User: The target is an HxlR family transcriptional regulator from a Lokiarchaeota archaeon: MVQTPSQAKKRDQPQDTSQETPLHWHCVKHSNAATCDSDCSFHELLGLFSKTHALPIVRQLLLTEKLRFNELLEKVGGSPKTLTSRLRDLEQFGLITRAVFNEVPIRVEYSLTTPGKELEDLFERMAIWIRKWRTKSSQ
The starting design is an 85-residue minibinder: SMDKEDVKILITLFAPYLMESGGNPEKVMKALMKMLKAVDEGSLTEESFKEELEELLKDFPPEDQKKFRKLMEDMMKSMSGFFNQ

Folding the sequences together gives this model.
């Protein structure tokens, strides 16, 4: 049974705004339409960024378009095991991509995906938003 | 590994998450501004961070509180180097 009859019966108002607002971009990496749920919300993103090194990795890749594993390890710190795990998490989430070049020795590079690069605008908008609220709070 | 900017981004992301989950926007923003000011002043501690978030979480249903507390604990773990400066 689809959710439509229950949603239509319980709707006090149009669902257009809630359908338009967040779900698609939350679910880009993990979606097919049948499996998109609350686990693709800000909770999942916040959970990812709450893990050690996750946010620093993304910020380093915003500063430097492409980085090799040892360059990330040098810039971010921590253990190779933890860094590897976090890179995998970020890749599975769809924020970074791993490129392998057939050279001797093999060269591996990490970079942000298009959604990952868009985080720069998000962080900038957050800073503007915070500055606006700090000014109002001071008044 | 987290610097002041990383910490501010992480704390700021928590605000819309709590509001989306039904939190009172005015209360959430007040707590956010207080914590961000403390980050800038170098006065935010692990204890004060936890205290602020626990106050916000008590307005939520118990299952949501459990979920949010897990995130808070992960954040505190990733921010531990920052707190020990």
């Amino acid at each position: 049974m689809v959710q439509t009859p229950s949603q239509a019966k319980k709707r006090d108002q149009p669902q257009d705004t809630s359908q338009e607002t967040p779900l698609h971009w939350h679910c880009v990496k993990h979606s097919n339409a049948a499996t998109c749920d609350s686990d693709c919300s800000f909770h999942e993103l916040l959970g990812l960024f709450s893990k050690t090194h996750a946010l620093p990795i993304v910020r380093q890749l915003l500063l430097t378009e492409k980085l090799r594993f040892n360059e990330l390890l040098e810039k971010v710190g921590g253990s190779p095991k933890t860094l590897t795990s976090r890179l995998r998490d970020l890749e599975q989430f769809g924020l970074i991509t791993r490129a392998v070049f057939n050279e001797v020795p093999i060269r591996v590079e990490y970079s942000l995906t298009t959604p990952g690069k868009e985080l720069e605008d998000l962080f900038e908008r957050m800073a503007i938003w915070i500055r606006k609220w700090r000014t109002k709070s001071s008044q | 590994s987290m610097d002041k900017e990383d910490v501010k981004i992480l704390i700021t992301l928590f605000a819309p998450y709590l509001m989306e989950s039904g939190g009172n926007p005015e209360k959430v923003m007040k707590a956010l501004m207080k914590m961000l000011k403390a980050v800038d002043e170098g006065s935010l501690t692990e204890e004060s961070f936890k205290e602020e978030l626990e106050e916000l979480l008590k307005d939520f249903p118990p299952e949501d509180q459990k979920k949010f507390r897990k995130l808070m604990e992960d954040m505190m773990k990733s921010m531990s180097g920052f707190f020990n400066q």
How does it sit?

Expert: All structures and outcomes here are computed, and none is measured. The binder's first helix lies along a largely hydrophobic target surface that includes Phe42, Leu46, Phe49, Leu55 and Met126. Its second helix covers target Trp129, Ile130 and Trp133, and its fourth meets His43, Leu46 and Ser50. Binder Asp3 and Asp6 form salt bridges with target Arg59.

User: Call the best design so far the parent. What happens if the first step changes binder isoleucine 9 to lysine?

Expert: The substitution is predicted to weaken binding greatly. Ile9 rests against target Leu55 and Phe123, whereas the lysine variant has no reliable placement. Burying a charge among these nonpolar residues is probably costly.

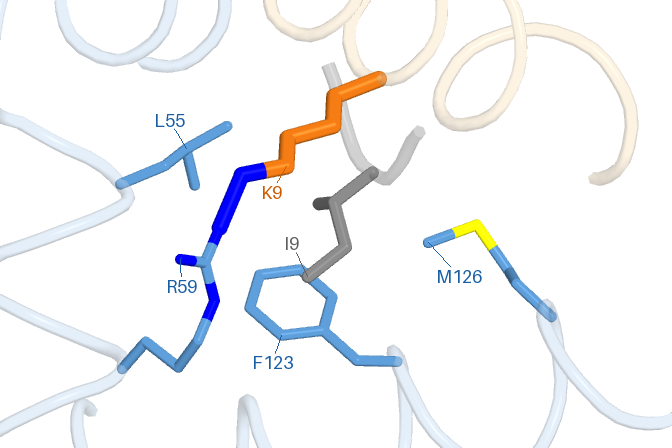
Isoleucine 9 to lysine, with the old side chain gray, the new one orange, and target Leu55, Arg59, Phe123 and Met126 blue. Here and below, any dashes link polar atoms that lie close in one sampled model; the text follows the consensus of the predictions, so the two can differ.

User: And isoleucine 9 to alanine?

Expert: This is inferior by the score. Ala9 only grazes target Met126, giving up Leu55 and Phe123, and binder Asp6 stops packing against Arg59. The site seems to need bulk as well as nonpolar character, so Ile9 stays.

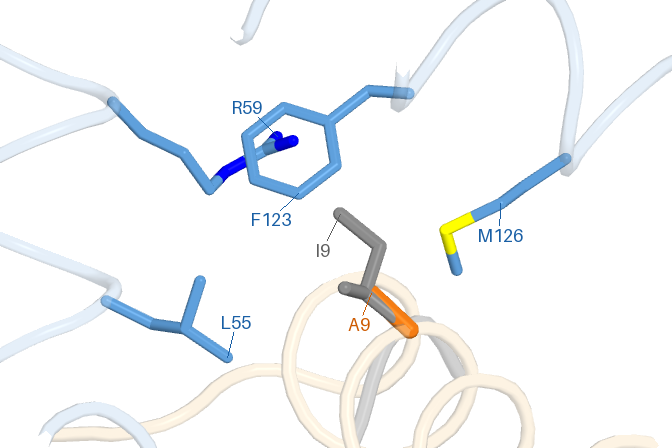
Isoleucine 9 to alanine, near target Leu55, Phe123 and Met126.

User: What about methionine 29 to tyrosine?

Expert: It is predicted to impair binding. Met29, in the second helix, lies against target Trp129 and Trp133. Tyrosine keeps Trp133, reaches Ser137 and hydrogen bonds to the backbone of Trp133 and Arg134, but leaves Trp129. Binder Met33 also loses Trp133. Despite added contacts near the binder's N-terminus, flexible methionine may simply fit these tryptophans better, and it remains.

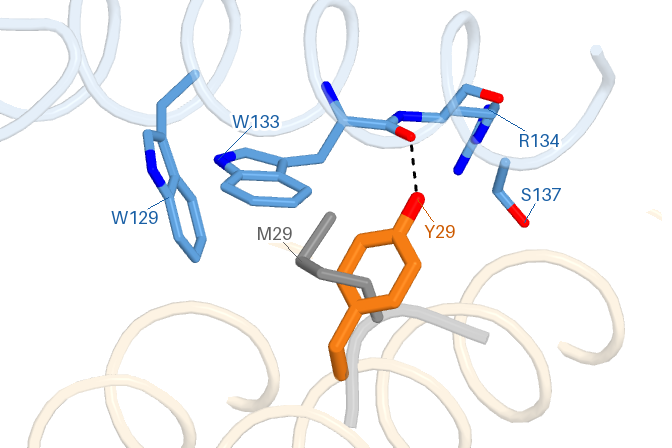
Methionine 29 to tyrosine, beside target Trp129, Trp133, Arg134 and Ser137.

User: How does leucine 10 to phenylalanine fare?

Expert: By the score it is far inferior to the parent. Leu10 sits against target Phe49 and Ser50, and with phenylalanine no dependable complex emerges. Both side chains are hydrophobic, so the rigid ring's size or shape is the likely problem.

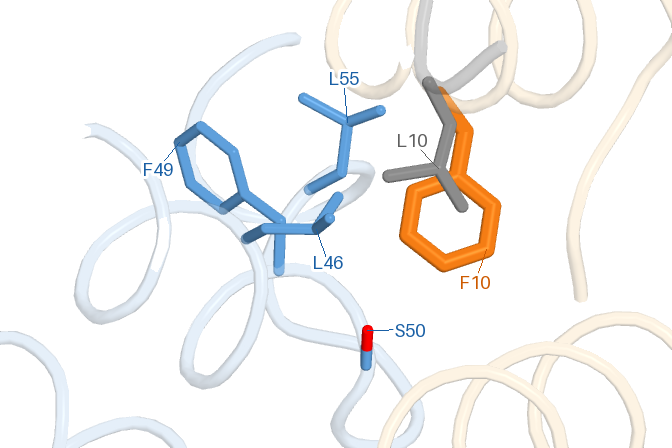
Leucine 10 to phenylalanine, with target Leu46, Phe49, Ser50 and Leu55.

User: What does methionine 2 to arginine do?

Expert: The model predicts much weaker binding. Met2, in the N-terminal loop, touches target Leu55, while the arginine variant's position is uncertain. A charged group may be a poor partner for that leucine, so Met2 is kept.

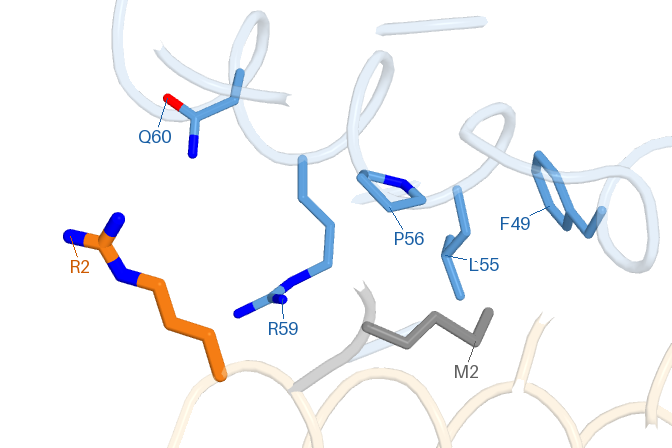
Methionine 2 to arginine, overlaid on the parent's pose near target Leu55, Pro56 and Arg59.

User: And threonine 12 to isoleucine?

Expert: That is predicted to impair binding severely. Thr12 nestles against target Met126, Trp129 and Ile130, but the isoleucine variant does not settle convincingly on the target. Although the surroundings are nonpolar, there may be no room for a larger branched residue, or the hydroxyl may matter.

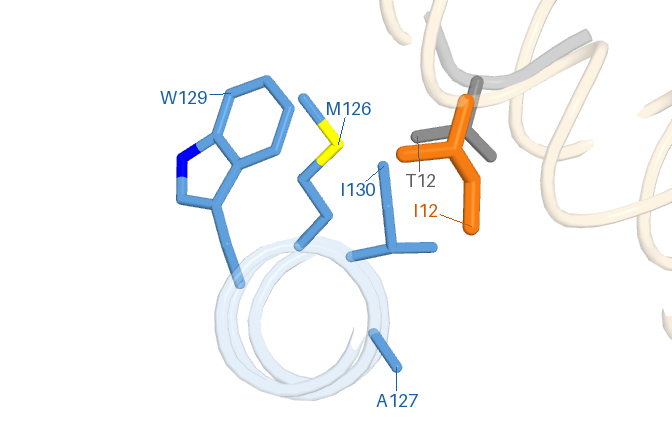
Threonine 12 to isoleucine, among target Met126, Ala127, Trp129 and Ile130.

User: What comes of leucine 13 to methionine?

Expert: This is predicted to strengthen binding greatly, and it becomes the parent. Leu13 contacts target Phe49 and Met126; methionine keeps both and adds Phe42, Leu45 and Leu46. Its longer, unbranched chain appears to fill the hydrophobic pocket more completely.

Elsewhere, binder Met2 and Asp6 gain target Pro56, and binder Ser1 makes a backbone hydrogen bond with Val76. Binder Lys8 also no longer sits close to the similarly charged target Arg134.

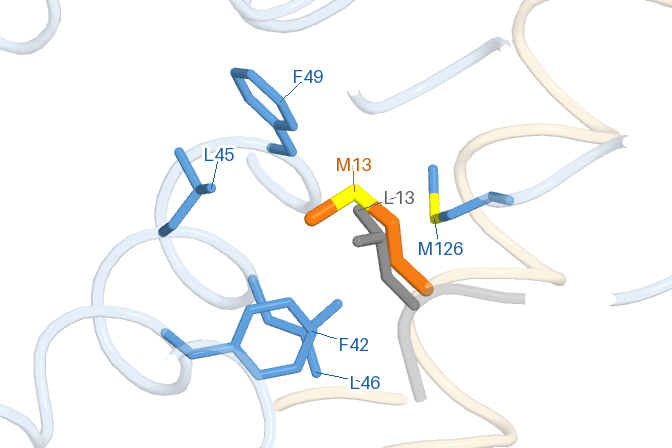
Leucine 13 to methionine, among target Phe42, Leu45, Leu46, Phe49 and Met126.

User: With Met13 in place, what about aspartate 3 to asparagine?

Expert: The variant is inferior by the score. Asp3 pairs with target Arg59, which neutral asparagine only brushes. Binder Met2, Glu5 and Leu32 also lose their packing with Leu55, Arg59 and Trp129, respectively. The salt bridge probably helps anchor the N-terminus, and Asp3 stays.

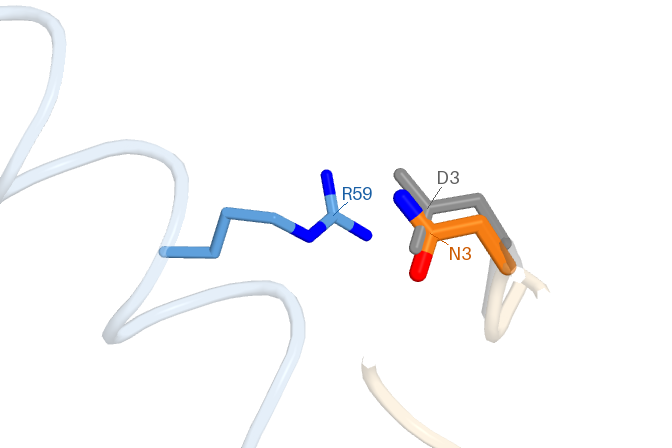
Aspartate 3 to asparagine, beside target Arg59.

User: And aspartate 74 to asparagine?

Expert: Predicted binding weakens sharply. In the fourth helix, both residues lie against target Ser50, and the only contact lost is between binder Glu5 and target Arg59. The contacts do not explain so large a drop.

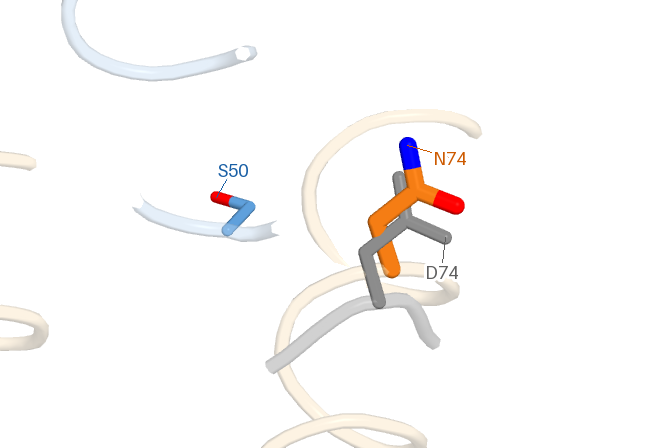
Aspartate 74 to asparagine, beside target Ser50.

User: Does lysine 67 to arginine change anything?

Expert: The score is essentially unchanged, so the parent keeps lysine. Both side chains touch target His43, and arginine adds a salt bridge to Asp37. Binder Glu5 gains one with Arg59, while binder Leu32 loses Trp129. Exposed ion pairs may add little because water competes for the charges.

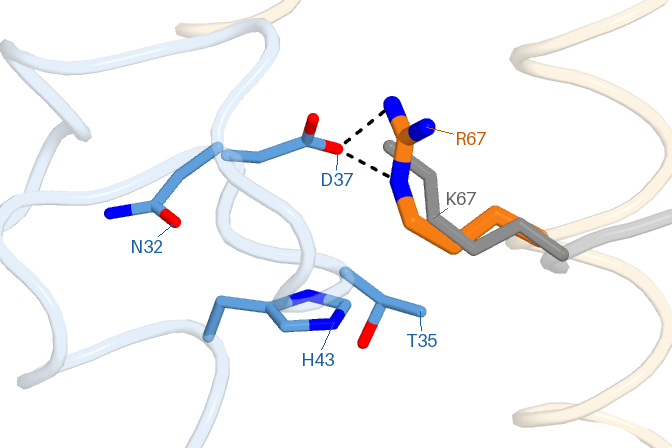
Lysine 67 to arginine, near target Asp37 and His43.

User: What about methionine 2 to glutamate?

Expert: It is predicted to impair binding heavily. Met2 now rests on target Leu55 and Pro56, and glutamate leaves the binder without a trustworthy pose. Since both charges fare badly here, this patch probably favors a nonpolar partner, even with Arg59 nearby.

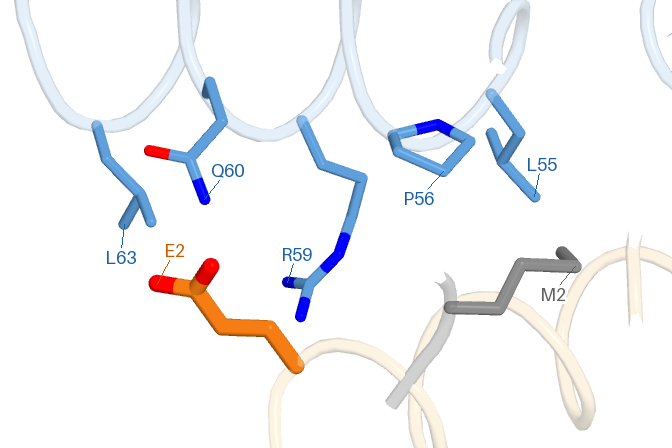
Methionine 2 to glutamate, overlaid on the parent's pose near target Leu55, Pro56 and Arg59.

User: How about glutamate 20 to methionine?

Expert: This step is inferior by the score and is not kept. In the current parent, Glu20 has no consistent target contact. Methionine reaches target Trp25, and binder Lys67 gains a salt bridge to Asp37. Those gains do not account for the decline, though a hydrophobic residue may be poorly suited to the interface's edge.

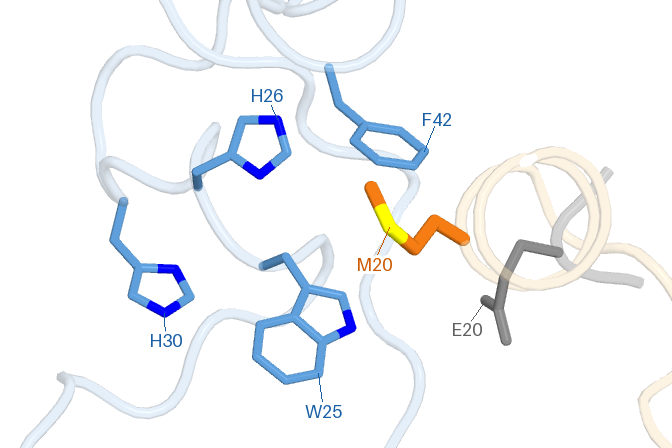
Glutamate 20 to methionine, near target Trp25, His26, His30 and Phe42.

User: And leucine 71 to tyrosine?

Expert: A large weakening of binding is predicted. Leu71 fits against target His43 and Leu46, whereas the tyrosine variant cannot be placed with confidence. Its larger ring plausibly crowds the meeting of the two helices, so leucine remains.

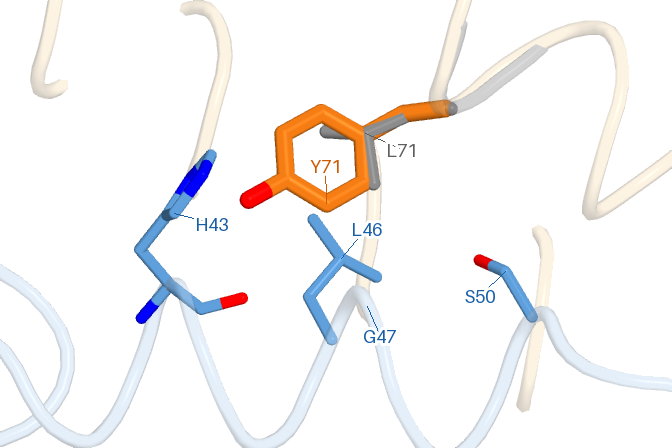
Leucine 71 to tyrosine, overlaid on the parent's pose by target His43, Leu46, Gly47 and Ser50.

User: What does proline 16 to tyrosine do?

Expert: It is predicted to improve binding, and the new parent carries Tyr16 along with Met13. Pro16 touches target Trp129 alone, while tyrosine spans both Trp129 and Phe42. Its ring likely suits the space between these aromatic residues.

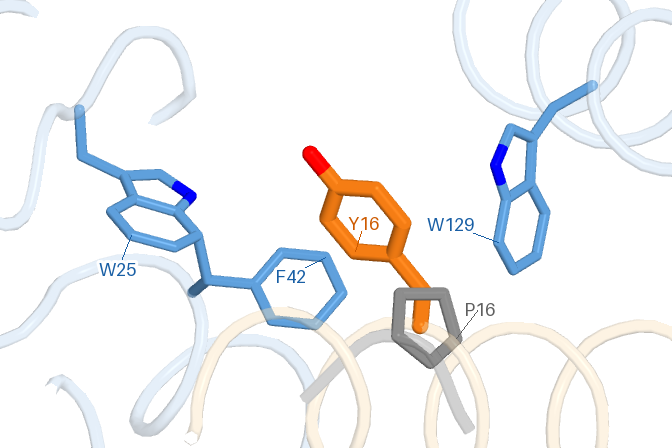
Proline 16 to tyrosine, with target Trp25, Phe42 and Trp129.

User: Then tyrosine 16 to isoleucine?

Expert: By the score, isoleucine is inferior, and Tyr16 stays. Ile16 holds target Phe42 but loses Trp129, although binder Ser1 gains a hydrogen bond to the target's Val76 backbone. Proline and isoleucine each reach only one of the two rings, suggesting that tyrosine's advantage lies in bridging them.

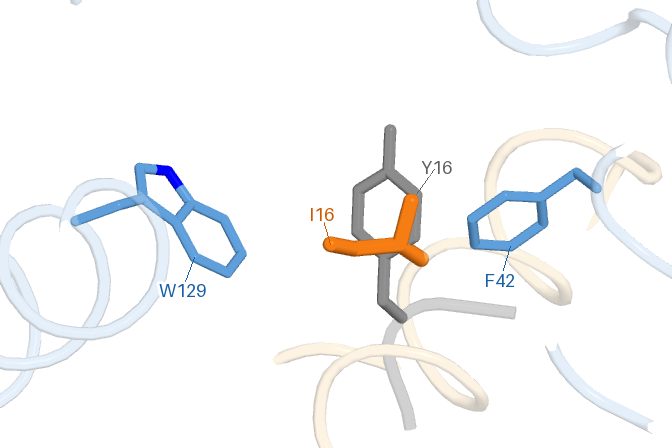
Tyrosine 16 to isoleucine, beside target Phe42 and Trp129.

User: And glutamate 20 to lysine?

Expert: Predicted binding is about the same, and the parent stands. Glu20 has no lasting partner on the target, while lysine forms a salt bridge with target Asp39. As at position 67, an extra peripheral ion pair seems to bring little.

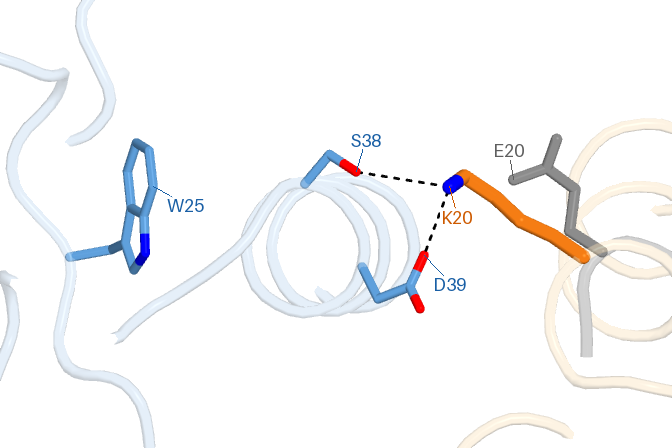
Glutamate 20 to lysine, near target Trp25, Ser38 and Asp39.

User: Which design is best overall?

Expert: The one combining leucine 13 to methionine with proline 16 to tyrosine. It is far superior to the start by the score, and its interface is predicted with confidence.

Its sequence is: SMDKEDVKILITMFAYYLMESGGNPEKVMKALMKMLKAVDEGSLTEESFKEELEELLKDFPPEDQKKFRKLMEDMMKSMSGFFNQ

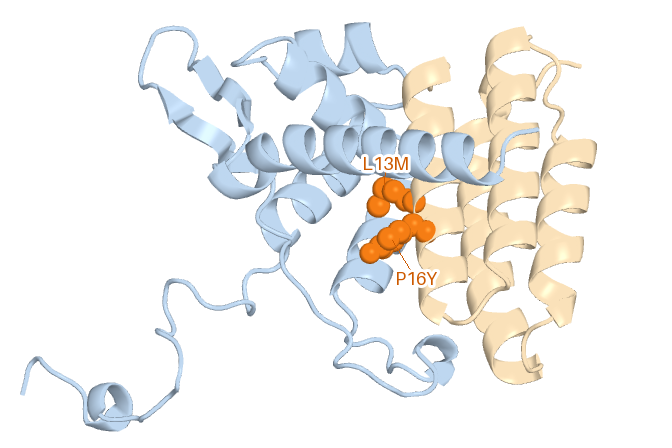
The final complex, with the target pale blue, the binder pale orange, and the side chains that differ from the start as orange spheres.

User: What does this target want from a binder?

Expert: The predictions favor closely fitted hydrophobic packing along the binder's first helix. That means flexible methionine at 13 for the pocket of target Phe42, Leu45, Leu46, Phe49 and Met126, and an aromatic ring at 16 bridging Phe42 and Trp129. They also favor substantial nonpolar side chains at binder positions 2 and 9 beside target Leu55, methionine at 29 against the tryptophans, and aspartate at 3 for Arg59. Binder Asp74 is preferred over asparagine, for unclear reasons.

They disfavor charges at 2 and 9, shrinking Ile9, and the bulkier replacements tried at Leu10, Thr12, Met29 and Leu71. At the rim, methionine at 20 is unfavorable, and extra salt bridges from 20 or 67 offer no clear predicted gain.